A helical minibinder for a bacterial metal-binding protein

A protein surface that mixes charged and nonpolar side chains poses a chemical problem: a partner must cover the greasy groups without depriving nearby charges of water or a counterion. The site considered here is such a surface, formed largely by loops on a metal-binding protein from Bacteroidota. All structures and binding effects described below are inferred by computation, not observed in experiment.

The target sequence, possibly one domain of the protein, is: MTELYTKAFRDIMQVNYDTTSMRSNRVEELMNFAKGAHFKRIGIAHCITFGYEAELLEKYFSKCFDVYTVDCKYGRLQKKDLLGGSGSRILCNPAGQAHFLNQRNTDLNISMGLCVGHDMIFSKASNAFVSNLFDKDFTNNNHPDQAITEIQMKMGL

The starting binder, a 79-residue miniprotein, is: GLTPEEVLEMMKGMSEEEQANLIKMMQEQLMERVEEDDNSEESEKAIKEFGHLVREVAYEYIAKKKGISVKKGKSLVFQ

Computed backbone of the complex, before any changes:
């Protein structure tokens, strides 16, 4: 199984081993990981509706890093230009968010509150490793593990 | 606009179903504002502030349903 691990993957595994703690929350774990990895530049890609949380996250990580944030309206991607049709609706632009952060040579990108599909595009287009902090799930206040419980109940299981 | 505390006070007089419906309506209004966003500084600030309001209210509602002692809801994550 070790043949599946590139040097970059082995480095991630080593930093996790050295820094993980069951007493740290996910944001604190990311901070400790980034310090242990000697990262300098942290990207944050978020849905525009989480601008408040993005500002808090930026302040926290800026204690130790250069931080770059980008919301989903970056580049003003129009629906008609991408998907056809009429109108001037501005779409979320996960590929543009990845482009923005790639241009800044971030060492780690954090994704926060992206919709289904948008998270997939961002993760695939990002040059840096992506850590997903949470997904958008308004039904469950962005705790999508509760969605599994709801599905269980709907199935009568 | 209304503060999270003002919305939560209004919700005290509502049934559980009415509270859930209010939260859904606020979430729908948030998405409408995102859809109508003209990328002005004023619009982006309004979305940021309203997004925060919606989450504070939803967090308090969910915590109460689970019987969790709510100590400013989200501060349990950050200490």
């Amino acid at each position: 199984m070790t043949e599946l691990y590139t040097k970059a993957f082995r480095d991630i595994m080593q930093v996790n081993y050295d820094t993980t703690s069951m007493r740290s929350n996910r944001v604190e774990e990311l901070m400790n990981f980034a310090k242990g990895a000697h990262f300098k530049r942290i990207g944050i890609a978020h849905c525009i509706t989480f601008g408040y949380e993005a500002e808090l996250l930026e302040k926290y990580f800026s204690k130790c890093f250069d931080v770059y944030t980008v919301d989903c309206k970056y580049g003003r991607l129009q629906k008609k230009d991408l998907l056809g049709g009429s109108g001037s609706r501005i779409l979320c632009n996960p590929a543009g968010q990845a482009h923005f952060l790639n241009q800044r040579n971030t060492d780690l990108n954090i994704s926060m509150g992206l919709c289904v599909g948008h998270d997939m595009i961002f993760s695939k287009a990002s040059n840096a490793f992506v850590s997903n902090l949470f997904d958008k799930d308004f039904t469950n206040n962005n705790h999508p593990d509760q969605a599994i419980t709801e599905i269980q109940m709907k199935m009568g299981l | 606009g209304l503060t999270p505390e003002e919305v939560l006070e209004m919700m005290k007089g509502m049934s559980e179903e009415e509270q859930a419906n209010l939260i859904k309506m606020m979430q729908e209004q948030l998405m409408e504002r995102v859809e109508e966003d003209d990328n002005s500084e004023e619009s982006e600030k309004a979305i940021k502030e309203f997004g925060h309001l919606v989450r504070e209210v939803a967090y308090e509602y969910i915590a109460k349903k689970k019987g969790i002692s709510v100590k400013k809801g989200k501060s349990l994550v950050f200490q």

This binder has no reliably predicted position on the target. Each step makes substitutions in the incumbent, the best design so far, and is judged against it.

The first step changes M to Q at position 31, in the binder's second helix, and N to G at position 39, in the following loop. Under these substitutions, predicted affinity hardly moves. The binding mode is uncertain before and after, so no contacts can be compared.

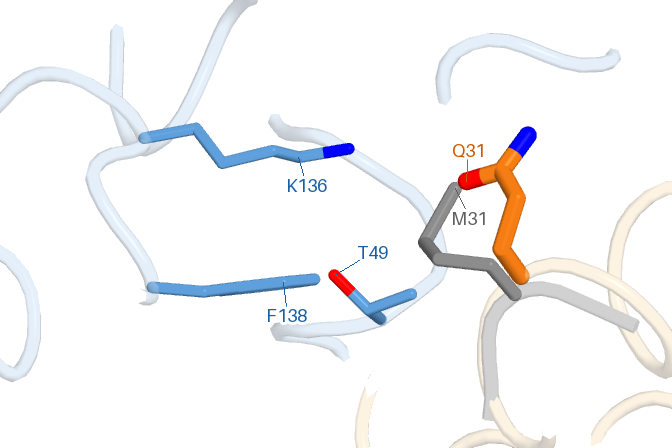
M to Q at position 31 near target T49, K136 and F138, with the old side chain gray, the new one orange and target residues blue. Throughout, dashed lines are the polar contacts of just the one model drawn; the description keeps to bonds found in a majority of the models.

Upon changing E to N at position 35, in the second helix, and D to N at loop position 38, the complex is predicted to form about as readily. Removing these negative charges leaves the binder's placement unresolved.

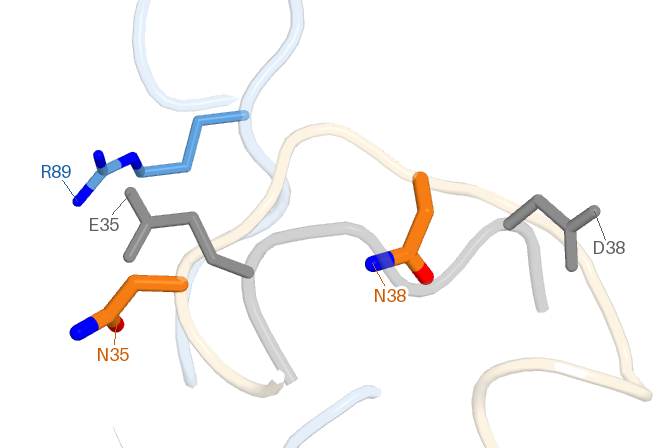
E to N at position 35 and D to N at position 38, with target R89.

A variant with H to Y at position 52 and Y to H at position 59, both in the third helix, is expected to bind about as strongly as the incumbent. Exchanging the rings produces no dependable interface.

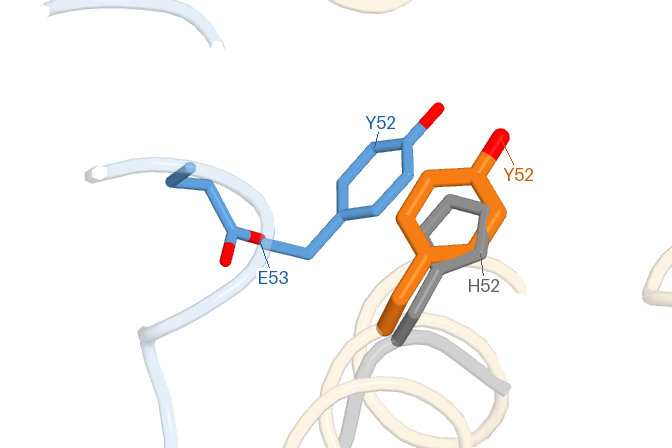
H to Y at position 52, with target Y52 and E53.

With the incumbent as the baseline, E to Q at position 35 leaves predicted affinity essentially level. The glutamate had no assignable contacts, while the new amide hydrogen-bonds to the backbone of target I90, apparently to little advantage.

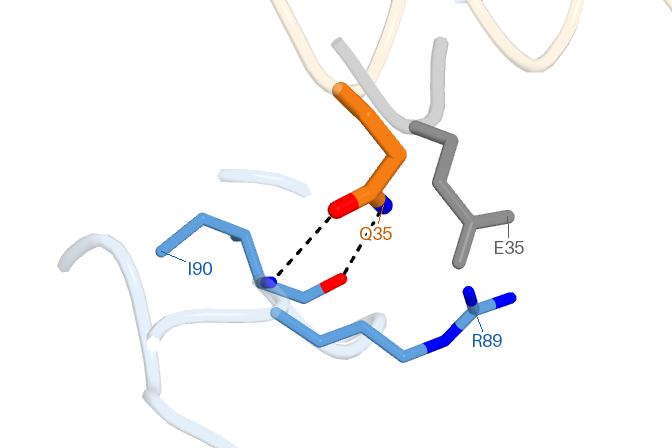
E to Q at position 35, with target R89 and I90.

The next step combines V to I at position 34, E to W at position 35 and D to E at position 38. Computed affinity stays about the same. Added bulk around the end of the second helix does not settle the binder, and the starting design remains the incumbent.

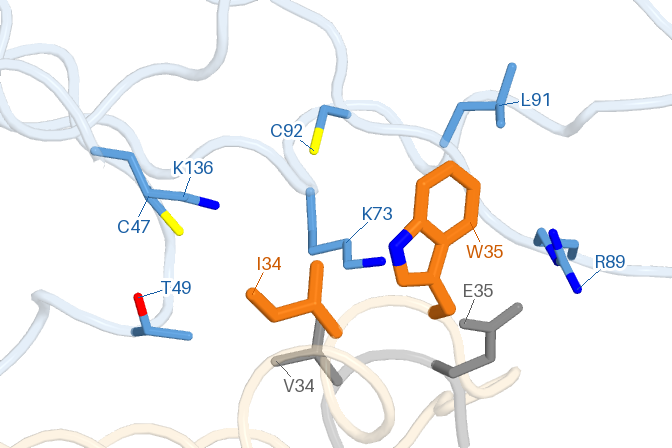
V to I at position 34 and E to W at position 35, with target residues including T49, K73 and R89.

Upon changing N to G at position 39 and A to E at position 58, in the third helix, the complex is predicted to form far more readily. A defined binding mode appears, and both substitutions are carried forward. Binder G39 only grazes target R76, and binder E58 only grazes target F138 and N141, too little to explain the gain. Glycine may let the loop turn more easily, but it brought no gain alongside glutamine at position 31, and neither substitution can be credited alone.

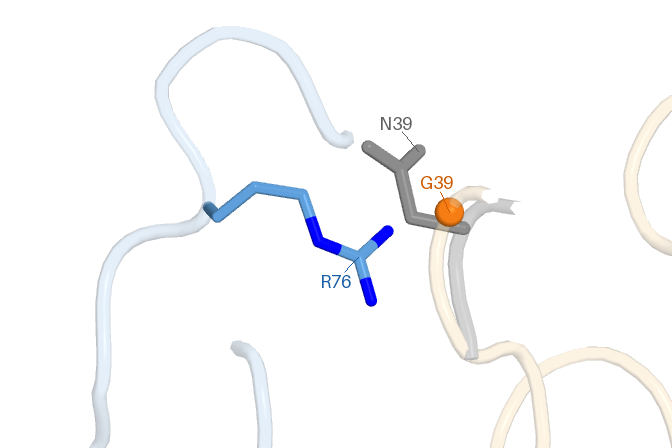
N to G at position 39, with target R76.

The variant with H to Y at position 52 alone is predicted to bind about as strongly as this new incumbent. Histidine rests against target Y52; tyrosine keeps that contact, extends to target G51 and E55, and hydrogen-bonds to the G51 backbone and to E55. However, the binder shifts, and its D37 trades target R76 for contacts with I90 and K73. The gains and losses plausibly cancel.

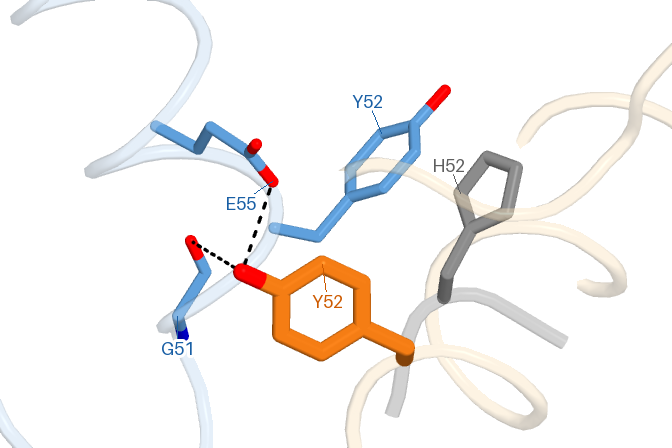
H to Y at position 52, with target G51, Y52 and E55.

Relative to the incumbent, M to T at position 31 lowers predicted affinity. Methionine lies against target F138, which the shorter, more polar threonine scarcely reaches. Binder L30 picks up contact with the ring, but a long nonpolar side chain at position 31 seems the better cover for it.

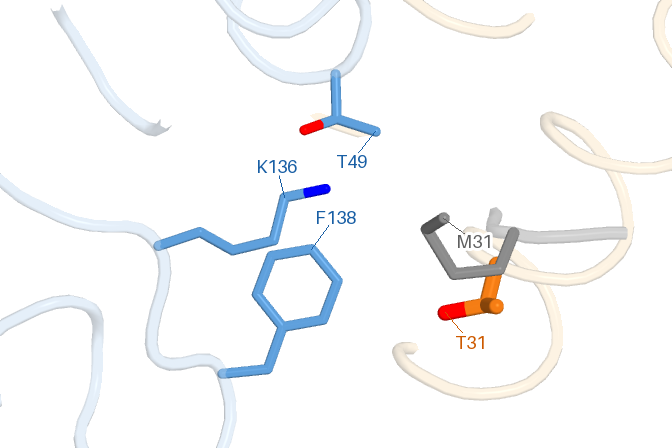
M to T at position 31, with target T49, K136 and F138.

Under E to A at position 35 and D to S at position 38, predicted affinity falls sharply. Binder E35 lies against target R89 and forms a salt bridge with it, whereas alanine makes no lasting contact. Position 38 merely brushes target R76 in either form, and the backbone of binder D37 loses its hydrogen bond to that arginine. The lost acid at position 35 is a reasonable suspect, though the loop substitution may contribute.

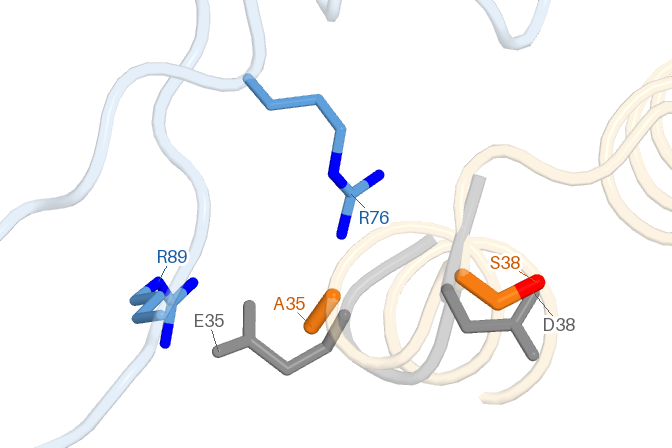
E to A at position 35 and D to S at position 38, with target R76 and R89.

Upon changing L to A at position 30, in the second helix, the modelled complex forms less readily. Leucine sits against target T49; alanine loses this contact and only skims target F138. Salt bridges from binder E35 to target R89 and from binder D37 to target R76 also disappear, suggesting that the leucine helps seat the helix and its loop.

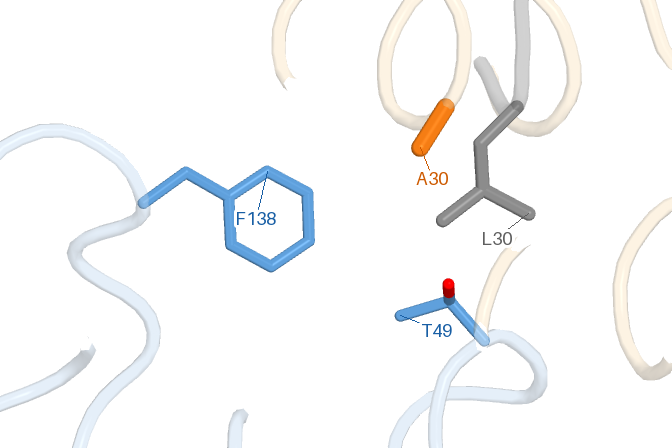
L to A at position 30, with target T49 and F138.

A variant with V to D at position 34, K to M at position 48 and H to W at position 52 is predicted to bind less strongly. Binder V34 covers target I48, a contact that aspartate abandons for a salt bridge with target K136. In the third helix, methionine retains the lysine's packing against target G51 and Y52 but cannot pair with target E55. Tryptophan keeps contact with target Y52 and adds E53. The binder shifts, and lost nonpolar cover and lost charge pairing are both credible causes of the decline.

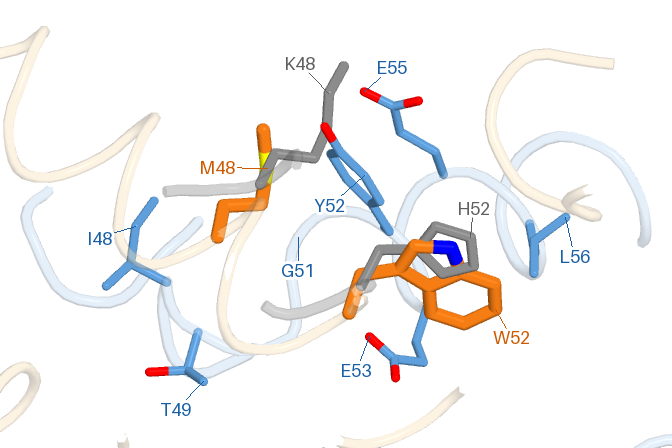
K to M at position 48 and H to W at position 52, with target residues including G51, Y52, E53 and E55.

Against the same baseline, L to I at position 30, E to D at position 35 and G to R at position 51 greatly lower predicted affinity. The binder no longer has a reliable placement. Previously its L30 met target T49, its E35 paired with target R89, and its G51, in the third helix, lay just within reach of target T49. Arginine may be too large for that space, although the substitutions cannot be separated.

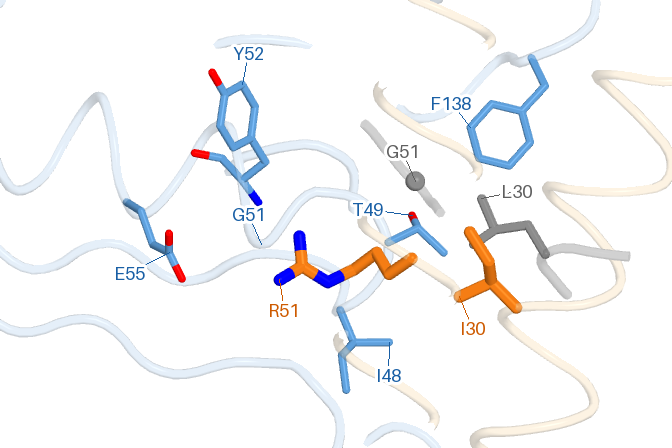
G to R at position 51 and L to I at position 30, with target residues including I48, T49 and F138.

Under Q to K at position 27, D to W at position 37 and H to I at position 52, predicted affinity moves downward. In the second helix, lysine preserves the glutamine's packing and backbone hydrogen bond with target F138 and adds a hydrogen bond to target N141. In the loop, tryptophan replaces salt bridges to target K73 and R76 with packing against them and I90. Isoleucine still meets target Y52. The binder shifts and loses its E35 salt bridge to target R89, but the contacts identify no single culprit.

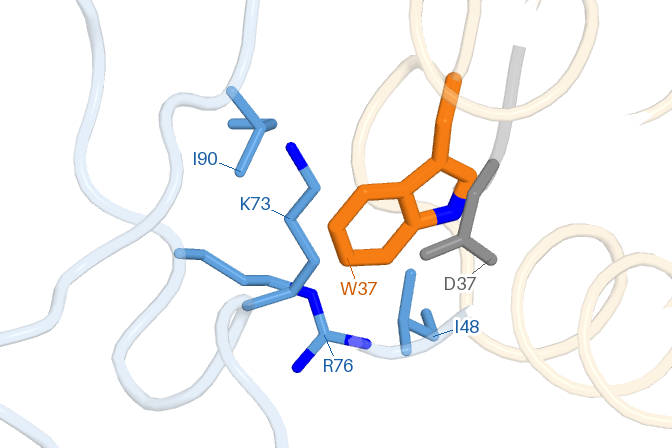
D to W at position 37, with target I48, K73, R76 and I90.

Upon changing D to F at position 37 alone, the complex is predicted to form more readily. The aspartate's salt bridges to target K73 and R76 give way to a ring lying against target I48, I90 and both basic residues. Lysine and arginine have long hydrocarbon stems, and burying these with the isoleucines is presumably worth more than the former charge pairs. Target R76 also finds new partners in the backbone of binder G39 and the side chain of binder E44. This variant becomes the incumbent.

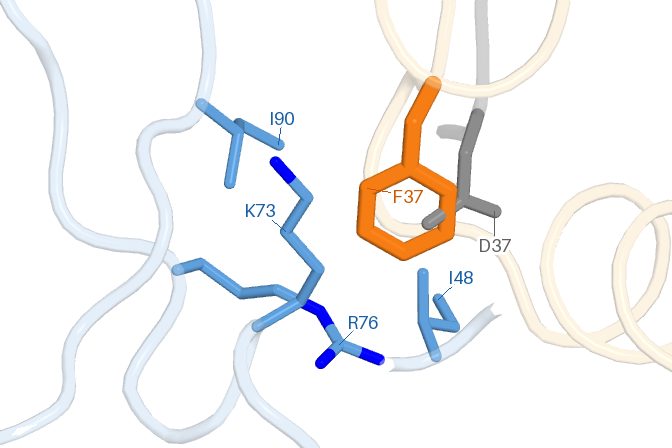
D to F at position 37, with target I48, K73, R76 and I90.

The variant with I to D at position 62, in the third helix, is expected to bind about as strongly. Packing against target N141 becomes a hydrogen bond to it as the binder shifts, so this position appears to accept either chemistry. Isoleucine is retained.

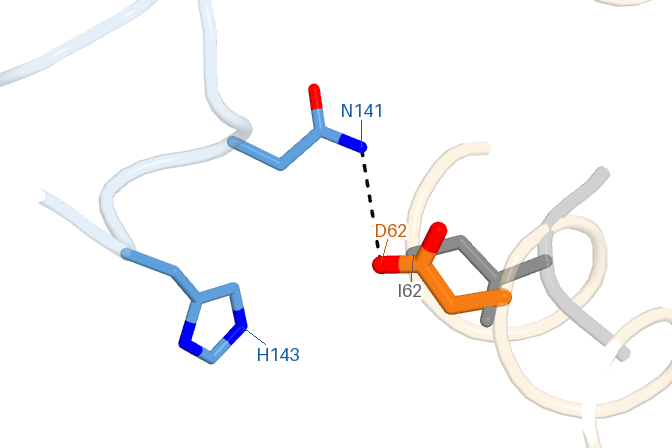
I to D at position 62, with target N141 and H143.

Compared with the incumbent, M to Q at position 25 and E to D at position 35 keep predicted affinity near baseline. Position 25, in the second helix, makes no persistent target contact in either form, and the shorter acid still forms a salt bridge with target R89. Neither substitution is adopted here.

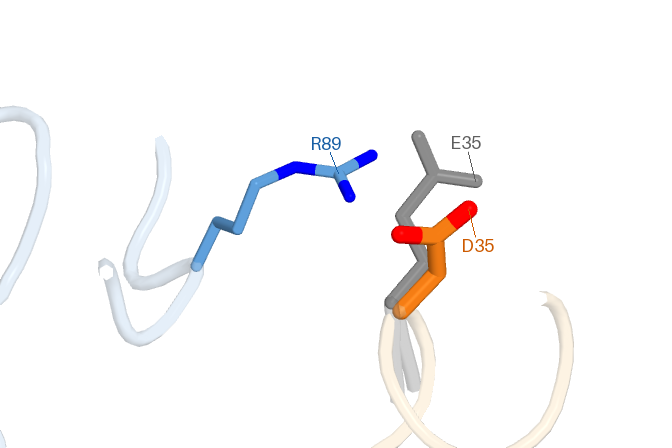
E to D at position 35, with target R89.

Under E to D at position 35, E to R at position 44 and V to A at position 57, predicted affinity moves upward. Binder E44, in the third helix, pairs with target R76 but lies close to the like charge of target D71. Arginine keeps the packing against target I48 and forms a salt bridge with D71. Binder D35 now only grazes target R89, and position 57, in the third helix, stays clear of the target. Turning repulsion into attraction is the likeliest explanation, though it is not tested alone. All three substitutions pass into the incumbent.

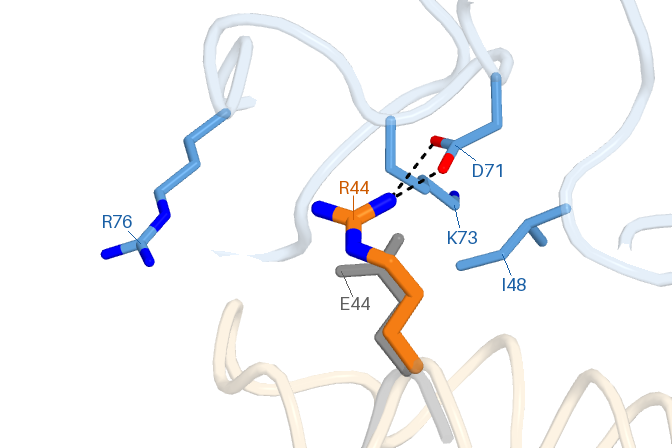
E to R at position 44, with target I48, D71, K73 and R76.

Upon changing R to M at position 33, E to A at position 42 and H to R at position 52, the modelled complex forms about as readily. Positions 33 and 42, in the second and third helices, have no stable target contacts before or after. Arginine lies against target Y52 as histidine does, and the incumbent stands.

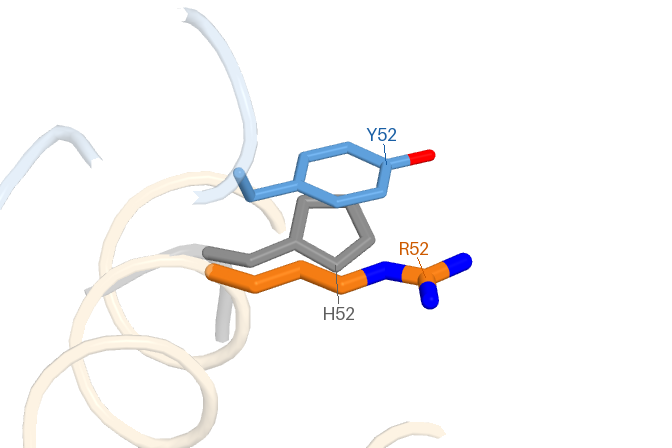
H to R at position 52, with target Y52.

The variant with I to G at position 47, in the third helix, is predicted to bind less strongly. Isoleucine covers target I48 and T49, which glycine hardly reaches. Binder V34 also leaves target I48, and binder F37 loses its packing against target K73 and I90. New polar contacts with target K73 and R76 apparently cannot compensate, and glycine may also weaken the helix.

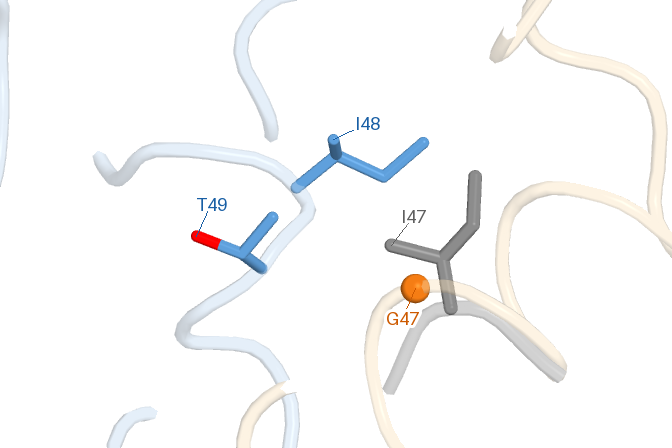
I to G at position 47, with target I48 and T49.

The best design therefore carries D35, F37, G39, R44, A57 and E58. It has a confidently modelled interface and is predicted to bind far better than the starting binder.

Its sequence is: GLTPEEVLEMMKGMSEEEQANLIKMMQEQLMERVDEFDGSEESRKAIKEFGHLVREAEYEYIAKKKGISVKKGKSLVFQ

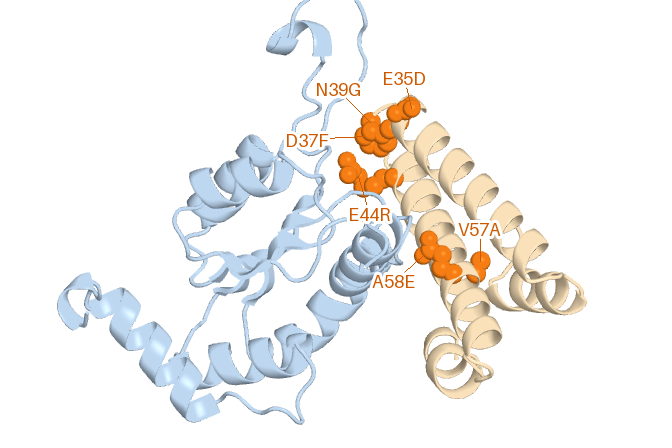
The final complex, with the target pale blue, the binder pale orange and side chains that differ from the start as orange spheres.

For this target, the predictions favor a nonpolar core bordered by matched charges. Binder L30, V34 and I47 cover target I48 and T49, M31 covers target F138, and F37 lies among target I48, K73 and I90. Around them, binder R44 pairs with target D71, K48 with target E55 and R55 with target E53, while Q27 hydrogen-bonds to the backbone of target F138 and the backbone of G39 to target R76. Positions 52 and 62 tolerate varied side chains. The predictions argue against trimming positions 30, 31 or 47. More tentatively, because these changes came in combinations, they favor an acid at position 35 and discourage a charge at position 34, an acid beside target D71, an uncharged residue at position 48 and a bulky one at position 51.